The surface covered by this antibody Fv belonged to a Brassica reverse transcriptase zinc-binding domain-containing protein. It comprised two helical stretches and an adjoining loop, mixing hydrophobic and polar side chains. All structures and outcomes here came from computer prediction, not laboratory measurement.

Target: MQTRDHLFLRCEYTQDVWNVVFSRCHPPLASFSDWSELLSWIRAAATPELKLLRKLTSQATIFHLWKQRNNLIHNHISLSPVSIFYCIDKELKNIISARKGRKYFRSLMSMWLK

Starting antibody: VH: EVQLQESGPGLVKPSQSLSLTCTVTGYSIPIYYELNWLRQLPGNKLEWMGYITSGGLTYYNPSLKRRISITRDTSKNQFFLQLNSVTTEDTATYYCARFALTPNELSTYWGQGTSVTVSS VL: DIQMTQTTSSLSASLGDRVTISCRASQDVNNGLNWYQQKPDGTVKLLIYYASKLKSGVPSRFSGSGSGTDYSLTISNLDQDDIATYFCQQFYINPRTFGGGTKLEIK

Predicted structure:
Amino acid sequence: MQTRDHLFLRCEYTQDVWNVVFSRCHPPLASFSDWSELLSWIRAAATPELKLLRKLTSQATIFHLWKQRNNLIHNHISLSPVSIFYCIDKELKNIISARKGRKYFRSLMSMWLK
Amino acid sequence: EVQLQESGPGLVKPSQSLSLTCTVTGYSIPIYYELNWLRQLPGNKLEWMGYITSGGLTYYNPSLKRRISITRDTSKNQFFLQLNSVTTEDTATYYCARFALTPNELSTYWGQGTSVTVSS
Amino acid sequence: DIQMTQTTSSLSASLGDRVTISCRASQDVNNGLNWYQQKPDGTVKLLIYYASKLKSGVPSRFSGSGSGTDYSLTISNLDQDDIATYFCQQFYINPRTFGGGTKLEIK
């Protein structure tokens, strides 16, 4: 079985998607080579709100990369990185909007839209 | 403002290769961008030919099969089109375009176009 | 490949009019759609991105709407500067594809 590292972290297509996503989270300029690096970046957040945003963003990105992988296998359809980012952006806005009353969610929309 | 300018020969003989250069100028530092080649065929038909991304990934229109190559020289802010084995059906106006994502906006800037005729 | 269809190839209207240009995709493009203006000299500008978002610097009398497979561009209060051909383009699925264009003339 192929490792999840190759599918979600290392291929050049996936790195383009992560670079777009990371521009919204104001990261250090780094690419991930394994899951430990991704988790370390999430945990390095200076505030609980930023940590939550990094977690939600990472989960949405992984989900949409997985979905694109299945779409490519099943239908031979290749989405552009911009198209995947649009899907991630919509999902994050929906998640944050639906949960605006929960702890740490109140400021996430303004942080994401910055 | 970002500007793009196509350059290259306006006349190419059948079976030869078409080579074009796009020079990108102006200050815009997008985090992600795609450097595209497009062409406008007779009858106003716009066709996307392919792109190269900021990360170096290329994707080509399957209609051009294996005839197309897009490369770049980031040190000169240039990118290049090569289309092999041209026929008269490749006669078109060729455009380069940068498709860029900034935090709040998706933007596309096009060059002014260059006419290429494929003829003996 | 996703076919993009603009059934109206040419449209004639008067100054101050409101016009709507339609674009239909052969399958769902999930708002991954741009509208472009091509002037008679060949210059191309982006007007609307993600189906409905106005590009900065474009007059607010331009608007985009639609979802799924059906999209439209509306131009209100037509001005002489609006003489152009208007193209839709989907960028959701590669290869990216364009509509056939709608040429707008002022009578």
């Amino acid at each position: 079985m192929q490792t999840r590292d190759h599918l979600f972290l290392r291929c050049e297509y996936t790195q383009d998607v992560w670079n777009v996503v990371f521009s919204r989270c104001h990261p250090p300029l780094a690419s991930f080579s394994d899951w430990s690096e991704l988790l370390s970046w999430i945990r390095a957040a200076a505030t609980p709100e930023l940590k939550l945003l990094r977690k939600l963003t990472s989960q949405a990105t992984i989900f949409h990369l997985w979905k694109q992988r299945n779409n490519l296998i099943h239908n031979h359809i290749s989405l552009s990185p911009v198209s995947i980012f649009y899907c991630i952006d919509k999902e994050l806005k929906n998640i944050i909007s639906a949960r605006k009353g929960r702890k740490y969610f109140r400021s996430l929309m303004s942080m994401w839209l910055k | 403002e970002v500007q793009l300018q196509e350059s290259g020969p306006g006349l190419v003989k059948p079976s030869q290769s078409l080579s074009l250069t796009c020079t990108v100028t102006g200050y815009s530092i997008p985090i992600y961008y795609e450097l595209n080649w497009l062409r406008q065929l007779p009858g106003n038909k716009l066709e996307w030919m392919g792109y190269i991304t900021s990360g170096g990934l290329t994707y080509y229109n399957p209609s051009l099969k294996r005839r197309i190559s897009i490369t770049r020289d980031t040190s000169k802010n240039q990118f290049f089109l090569q289309l092999n084995s041209v026929t008269t059906e490749d006669t078109a106006t060729y455009y380069c375009a940068r498709f860029a994502l900034t935090p709040n906006e998706l933007s596309t800037y096009w060059g002014q176009g260059t006419s290429v005729t494929v003829s003996s | 490949d996703i076919q993009m269809t603009q059934t109206t190839s040419s449209l004639s209207a008067s100054l101050g009019d409101r016009v709507t240009i339609s674009c239909r995709a052969s399958q769902d493009v999930n708002n991954g759609l741009n509208w472009y203006q091509q002037k008679p000299d060949g210059t191309v500008k982006l007007l609307i991105y993600y189906a409905s978002k106005l590009k900065s610097g474009v007059p607010s009398r331009f608007s985009g709407s639609g979802s799924g497979t059906d999209y439209s561009l509306t131009i209100s209060n037509l001005d002489q500067d609006d003489i152009a051909t208007y193209f839709c383009q989907q960028f959701y699925i590669n290869p990216r594809t364009f509509g056939g264009g709608t040429k707008l003339e002022i009578k």

Numbering ran sequentially along each chain. Residues marked heavy or light are the antibody's; all others are the target's.

The first variant combined heavy p.Phe99Leu and light p.Arg96Tyr. Heavy Phe99 had rested on Val82, and light Arg96 had hydrogen-bonded to Ser80. The prediction was for stronger binding, making this the current lead. The leucine only grazed Val82, while the tyrosine packed against Ser80. A neutral ring may have suited this uncharged patch better than arginine, though neither substitution was tested alone.

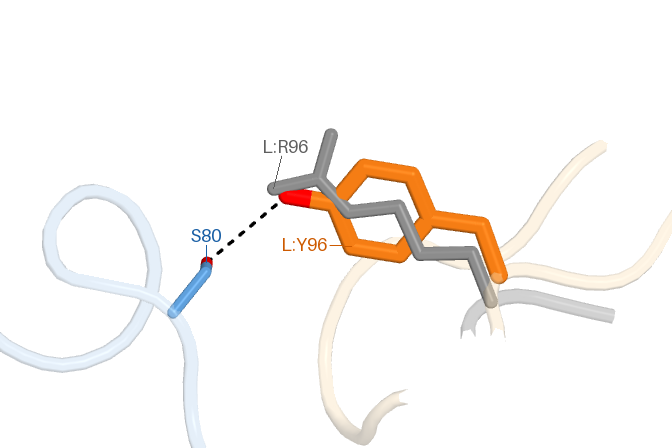
Light p.Arg96Tyr near target Ser80, with the old side chain gray, the new one orange and the target blue. In every panel, a dashed line is a polar contact in that particular model; only those that persist from model to model count as bonds in the text.

Heavy p.Gly55Ser and p.Thr108Val followed. The glycine backbone had hydrogen-bonded to Asp16; the threonine had no stable contact. Carrying both, the antibody was predicted to attach more firmly, and they were retained. Heavy Ser55 bonded to Asp16, while the valine stayed off the target. A hydroxyl beside a carboxylate offered the likelier explanation.

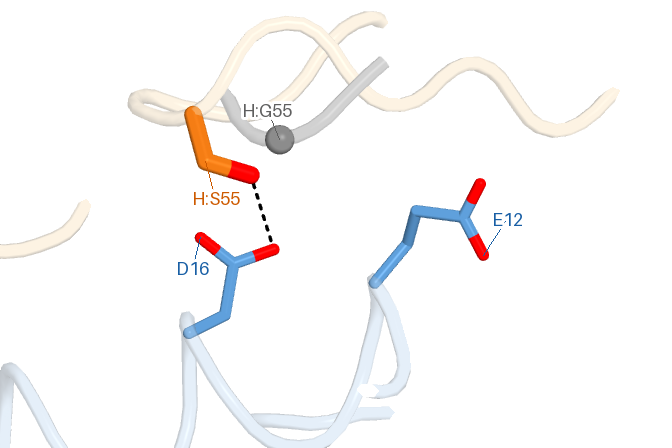
Heavy p.Gly55Ser with target Glu12 and Asp16.

Next came heavy p.Tyr32Phe, p.Glu34Val and p.Leu57Arg. The tyrosine had lain against Asp16, Val20 and Pro81, the glutamate had brushed Pro81 and Val82, and the leucine had met Tyr13. For this variant, modelled binding deteriorated sharply. The phenylalanine kept the tyrosine's contacts and added Val82, the valine lost touch, and the arginine exchanged Tyr13 for Glu12. Losing polar groups or the Tyr13 packing might have been responsible.

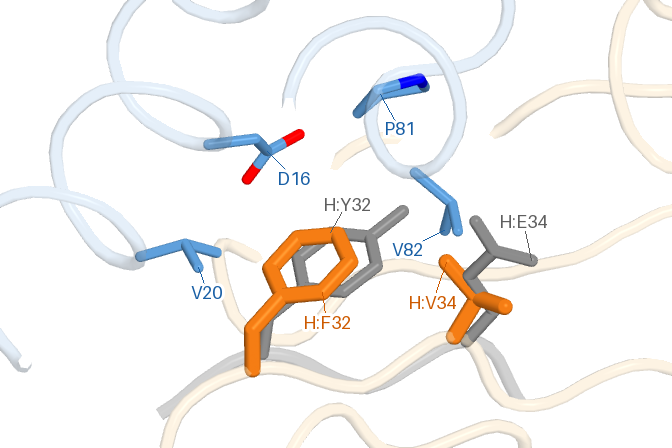
Heavy p.Tyr32Phe and p.Glu34Val with target Asp16, Val20, Pro81 and Val82.

Heavy p.Tyr59Phe and p.Pro103Tyr altered residues that had only skimmed the target, the former at Tyr13 and Ser78, the latter at Arg24, Leu113 and Lys114. This antibody was expected to bind about as avidly as the current lead, which stayed. Heavy Phe59 packed on Tyr13; heavy Tyr103 met Arg24 and Lys114, with a backbone hydrogen bond to Arg24. These peripheral contacts apparently added little.

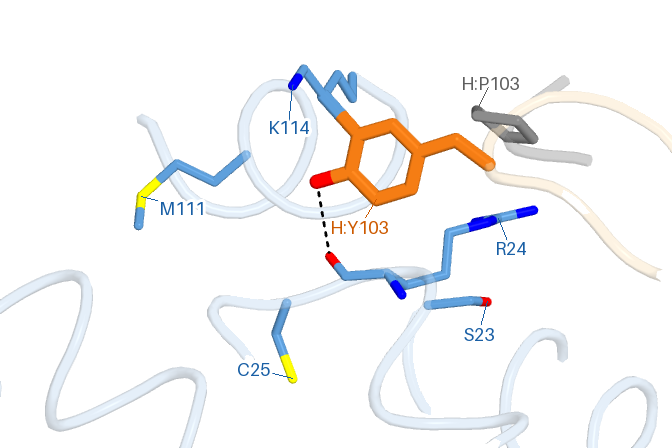
Heavy p.Pro103Tyr with target Ser23, Arg24, Cys25, Met111 and Lys114.

Heavy p.Tyr32Ile and p.Tyr51Gly removed the ring lying on Asp16, Val20 and Pro81 and another grazing Ser80 and Pro81. The predicted verdict was much weaker binding. The isoleucine missed Pro81, the glycine made no lasting contact, and light Phe91 and Tyr92 lost their backbone bonds to Ser80. Removing two large rings probably unsettled the neighbouring loops too.

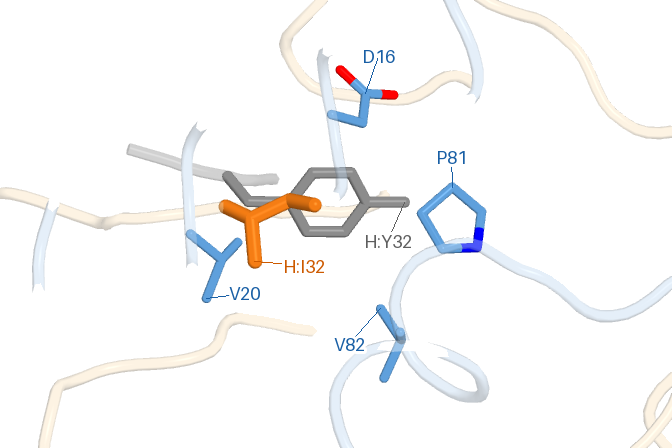
Heavy p.Tyr32Ile with target Asp16, Val20, Pro81 and Val82.

In light p.Lys53Arg with p.Phe91Arg, the lysine had sat near the like-charged Lys93, while the phenylalanine had covered Val82 and bonded through its backbone to Ser80 and Ser83. With both arginines, the antibody was predicted to hold less firmly. Light Arg53 formed a salt bridge with Asp89 but lay near Arg24 and Lys93; light Arg91 kept only the Ser83 bond. Repulsion and lost hydrophobic packing plausibly outweighed the bridge.

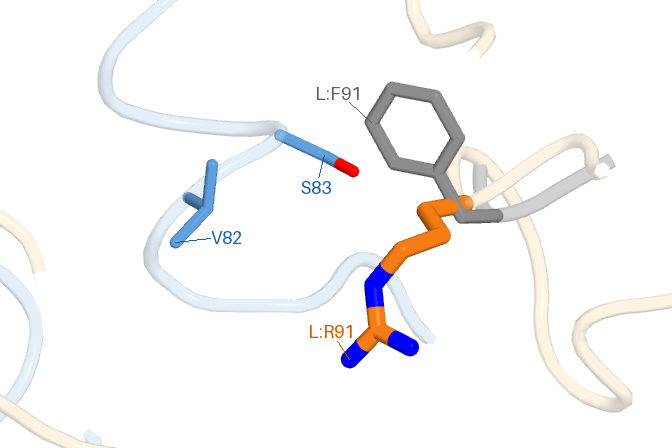
Light p.Phe91Arg with target Val82 and Ser83.

Light p.Tyr50Leu and p.Tyr92Phe replaced one tyrosine resting on Tyr86 and another that packed on Leu79 and Ser83, with backbone bonds to Ser80 and Ser83. Computed binding persisted essentially unchanged, and neither was kept. Both replacements preserved the packing, although the Ser80 bond disappeared, suggesting that neither hydroxyl was essential.

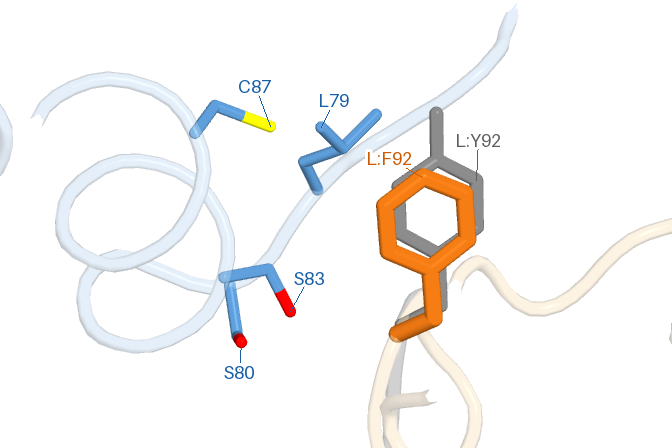
Light p.Tyr92Phe with target Leu79, Ser80, Ser83 and Cys87.

Heavy p.Ile31Leu and p.Ser54Leu changed an isoleucine touching Asn19, Val20 and Ser23 and a serine just reaching Asp16. The variant was expected to bind about as well as the current lead and was set aside. Heavy Leu31 retained only Val20, and heavy Leu54 brushed Asp16 and Asn19. The isoleucine's wider contacts thus seemed dispensable.

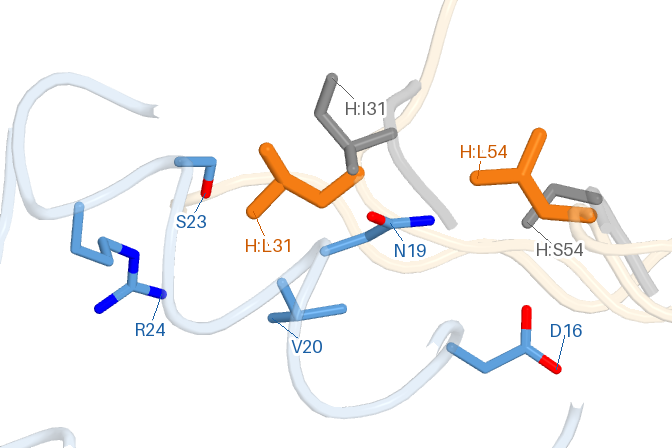
Heavy p.Ile31Leu and p.Ser54Leu with target Asp16, Asn19, Val20, Ser23 and Arg24.

Heavy p.Tyr32Pro and p.Tyr51Gln were joined by light p.Tyr96Phe. The heavy tyrosines had together touched Asp16, Val20, Ser80 and Pro81, and the light one Ser80. Predicted binding fell steeply. No reliable bound arrangement emerged, so contacts could not explain the loss, although proline may have distorted the first heavy loop.

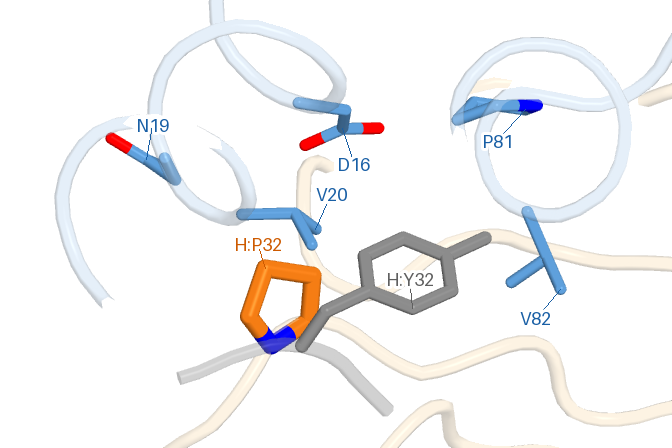
Heavy p.Tyr32Pro with target Asp16, Asn19, Val20, Pro81 and Val82.

Heavy p.Leu99Tyr and light p.Asn94Lys replaced a leucine grazing Val82 and an asparagine paired backbone to backbone with Ser78. Carrying them, the antibody attached less firmly in the prediction. The lysine kept that pairing and added further bonding and packing with Ser78, but the tyrosine found no stable partner, and heavy Leu101 left Val82. A ring at heavy 99 may have crowded its neighbours.

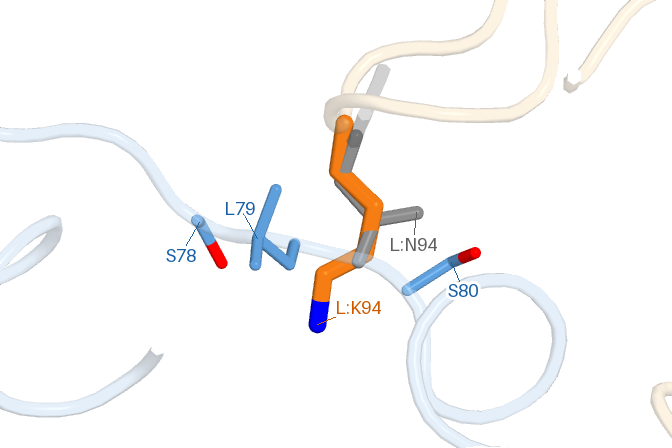
Light p.Asn94Lys with target Ser78, Leu79 and Ser80.

Heavy p.Ser54Thr and p.Leu101Glu altered the serine at the edge of Asp16 and the leucine spanning Val20, Val82 and Phe85. For this pair, modelled binding deteriorated. The threonine remained marginal, and the glutamate held only Phe85. Placing a carboxylate on a hydrophobic patch was the probable cost.

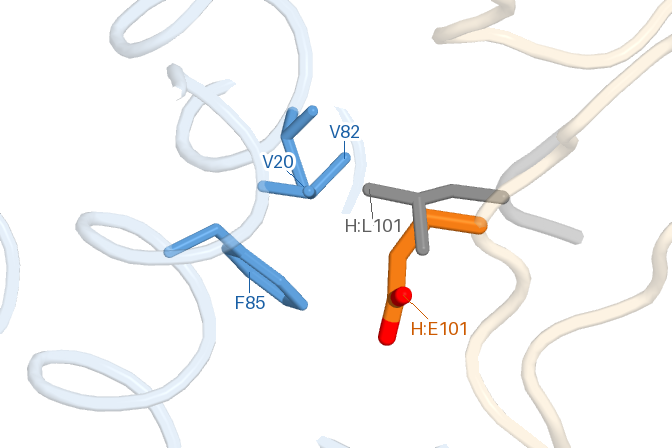
Heavy p.Leu101Glu with target Val20, Val82 and Phe85.

Another variant carried heavy p.Ser54Arg, heavy p.Leu106Phe and light p.Tyr50Pro. The original residues had, respectively, grazed Asp16, grazed Val82 and packed on Tyr86. It was expected to bind less avidly than the current lead. The arginine hardly reached Asp16, the phenylalanine packed on Val82, and the proline still met Tyr86. These contacts left the decline unexplained.

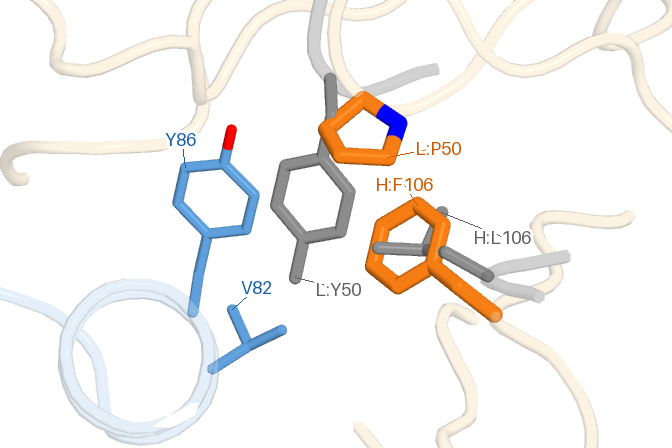
Light p.Tyr50Pro and heavy p.Leu106Phe with target Val82 and Tyr86.

Light p.Phe91Tyr and p.Tyr96Glu changed the ring on Val82 and the ring on Ser80. The prediction was for weaker binding. Light Tyr91 preserved the packing and backbone bonds, whereas light Glu96 lost contact. Trading the ring at light 96 for a charge therefore seemed the likelier cause.

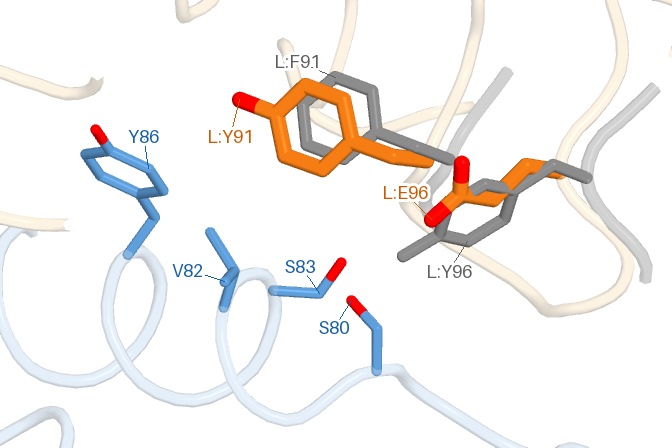
Light p.Phe91Tyr and p.Tyr96Glu with target Ser80, Val82, Ser83 and Tyr86.

Heavy p.Ile31Ser, p.Ser54Leu and p.Leu57Phe replaced the isoleucine on Asn19, Val20 and Ser23, the serine near Asp16 and the leucine on Tyr13. Carrying all three, the antibody was predicted to attach more firmly and became the current lead. Heavy Ser31 kept Val20 and hydrogen-bonded to Ser23, heavy Leu54 remained marginal, and heavy Phe57 covered both Glu12 and Tyr13. The new bond and broader ring were plausible contributors, but could not be separated.

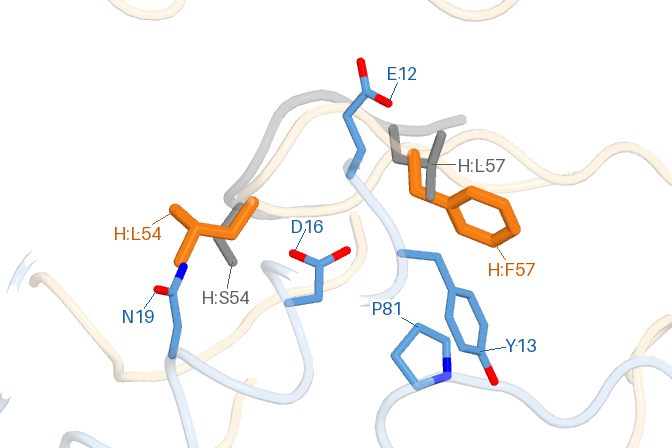
Heavy p.Leu57Phe and p.Ser54Leu with target Glu12, Tyr13, Asp16, Asn19 and Pro81.

That variant was the best overall, with far stronger predicted binding than the starting antibody and a moderately confident modelled interface. It carried heavy Ser31, Leu54, Ser55, Phe57, Leu99 and Val108, with light Tyr96.

Final antibody: VH: EVQLQESGPGLVKPSQSLSLTCTVTGYSIPSYYELNWLRQLPGNKLEWMGYITLSGFTYYNPSLKRRISITRDTSKNQFFLQLNSVTTEDTATYYCARLALTPNELSVYWGQGTSVTVSS VL: DIQMTQTTSSLSASLGDRVTISCRASQDVNNGLNWYQQKPDGTVKLLIYYASKLKSGVPSRFSGSGSGTDYSLTISNLDQDDIATYFCQQFYINPYTFGGGTKLEIK

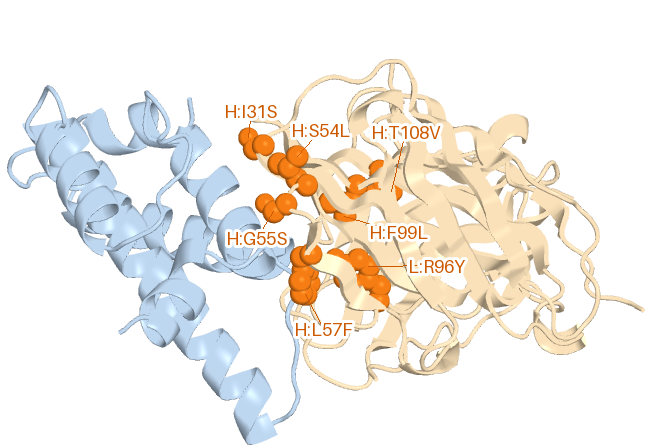
The final complex, with the target pale blue, the antibody pale orange and side chains differing from the start as orange spheres.

The predictions favored hydrophobic cover over the target's Val20, Pro81 and Val82, supplied by heavy Tyr32, heavy Leu101 and light Phe91. Around it, they favored small hydroxyl residues at heavy 53 and 55 for Asp16 and at heavy 31 for Ser23, phenylalanine at heavy 57 for Tyr13, and leucine over a ring at heavy 99. Along Ser78 to Ser83, they favored backbone hydrogen bonds from light 91, 92 and 94, with tyrosine at light 96; Tyr86 accepted tyrosine or leucine at light 50. Although the substitutions always came in combination, the predictions argued against replacing heavy Tyr32 or Tyr51, introducing charges at heavy 101 or light 91 and 96, and putting proline into the contacting loops.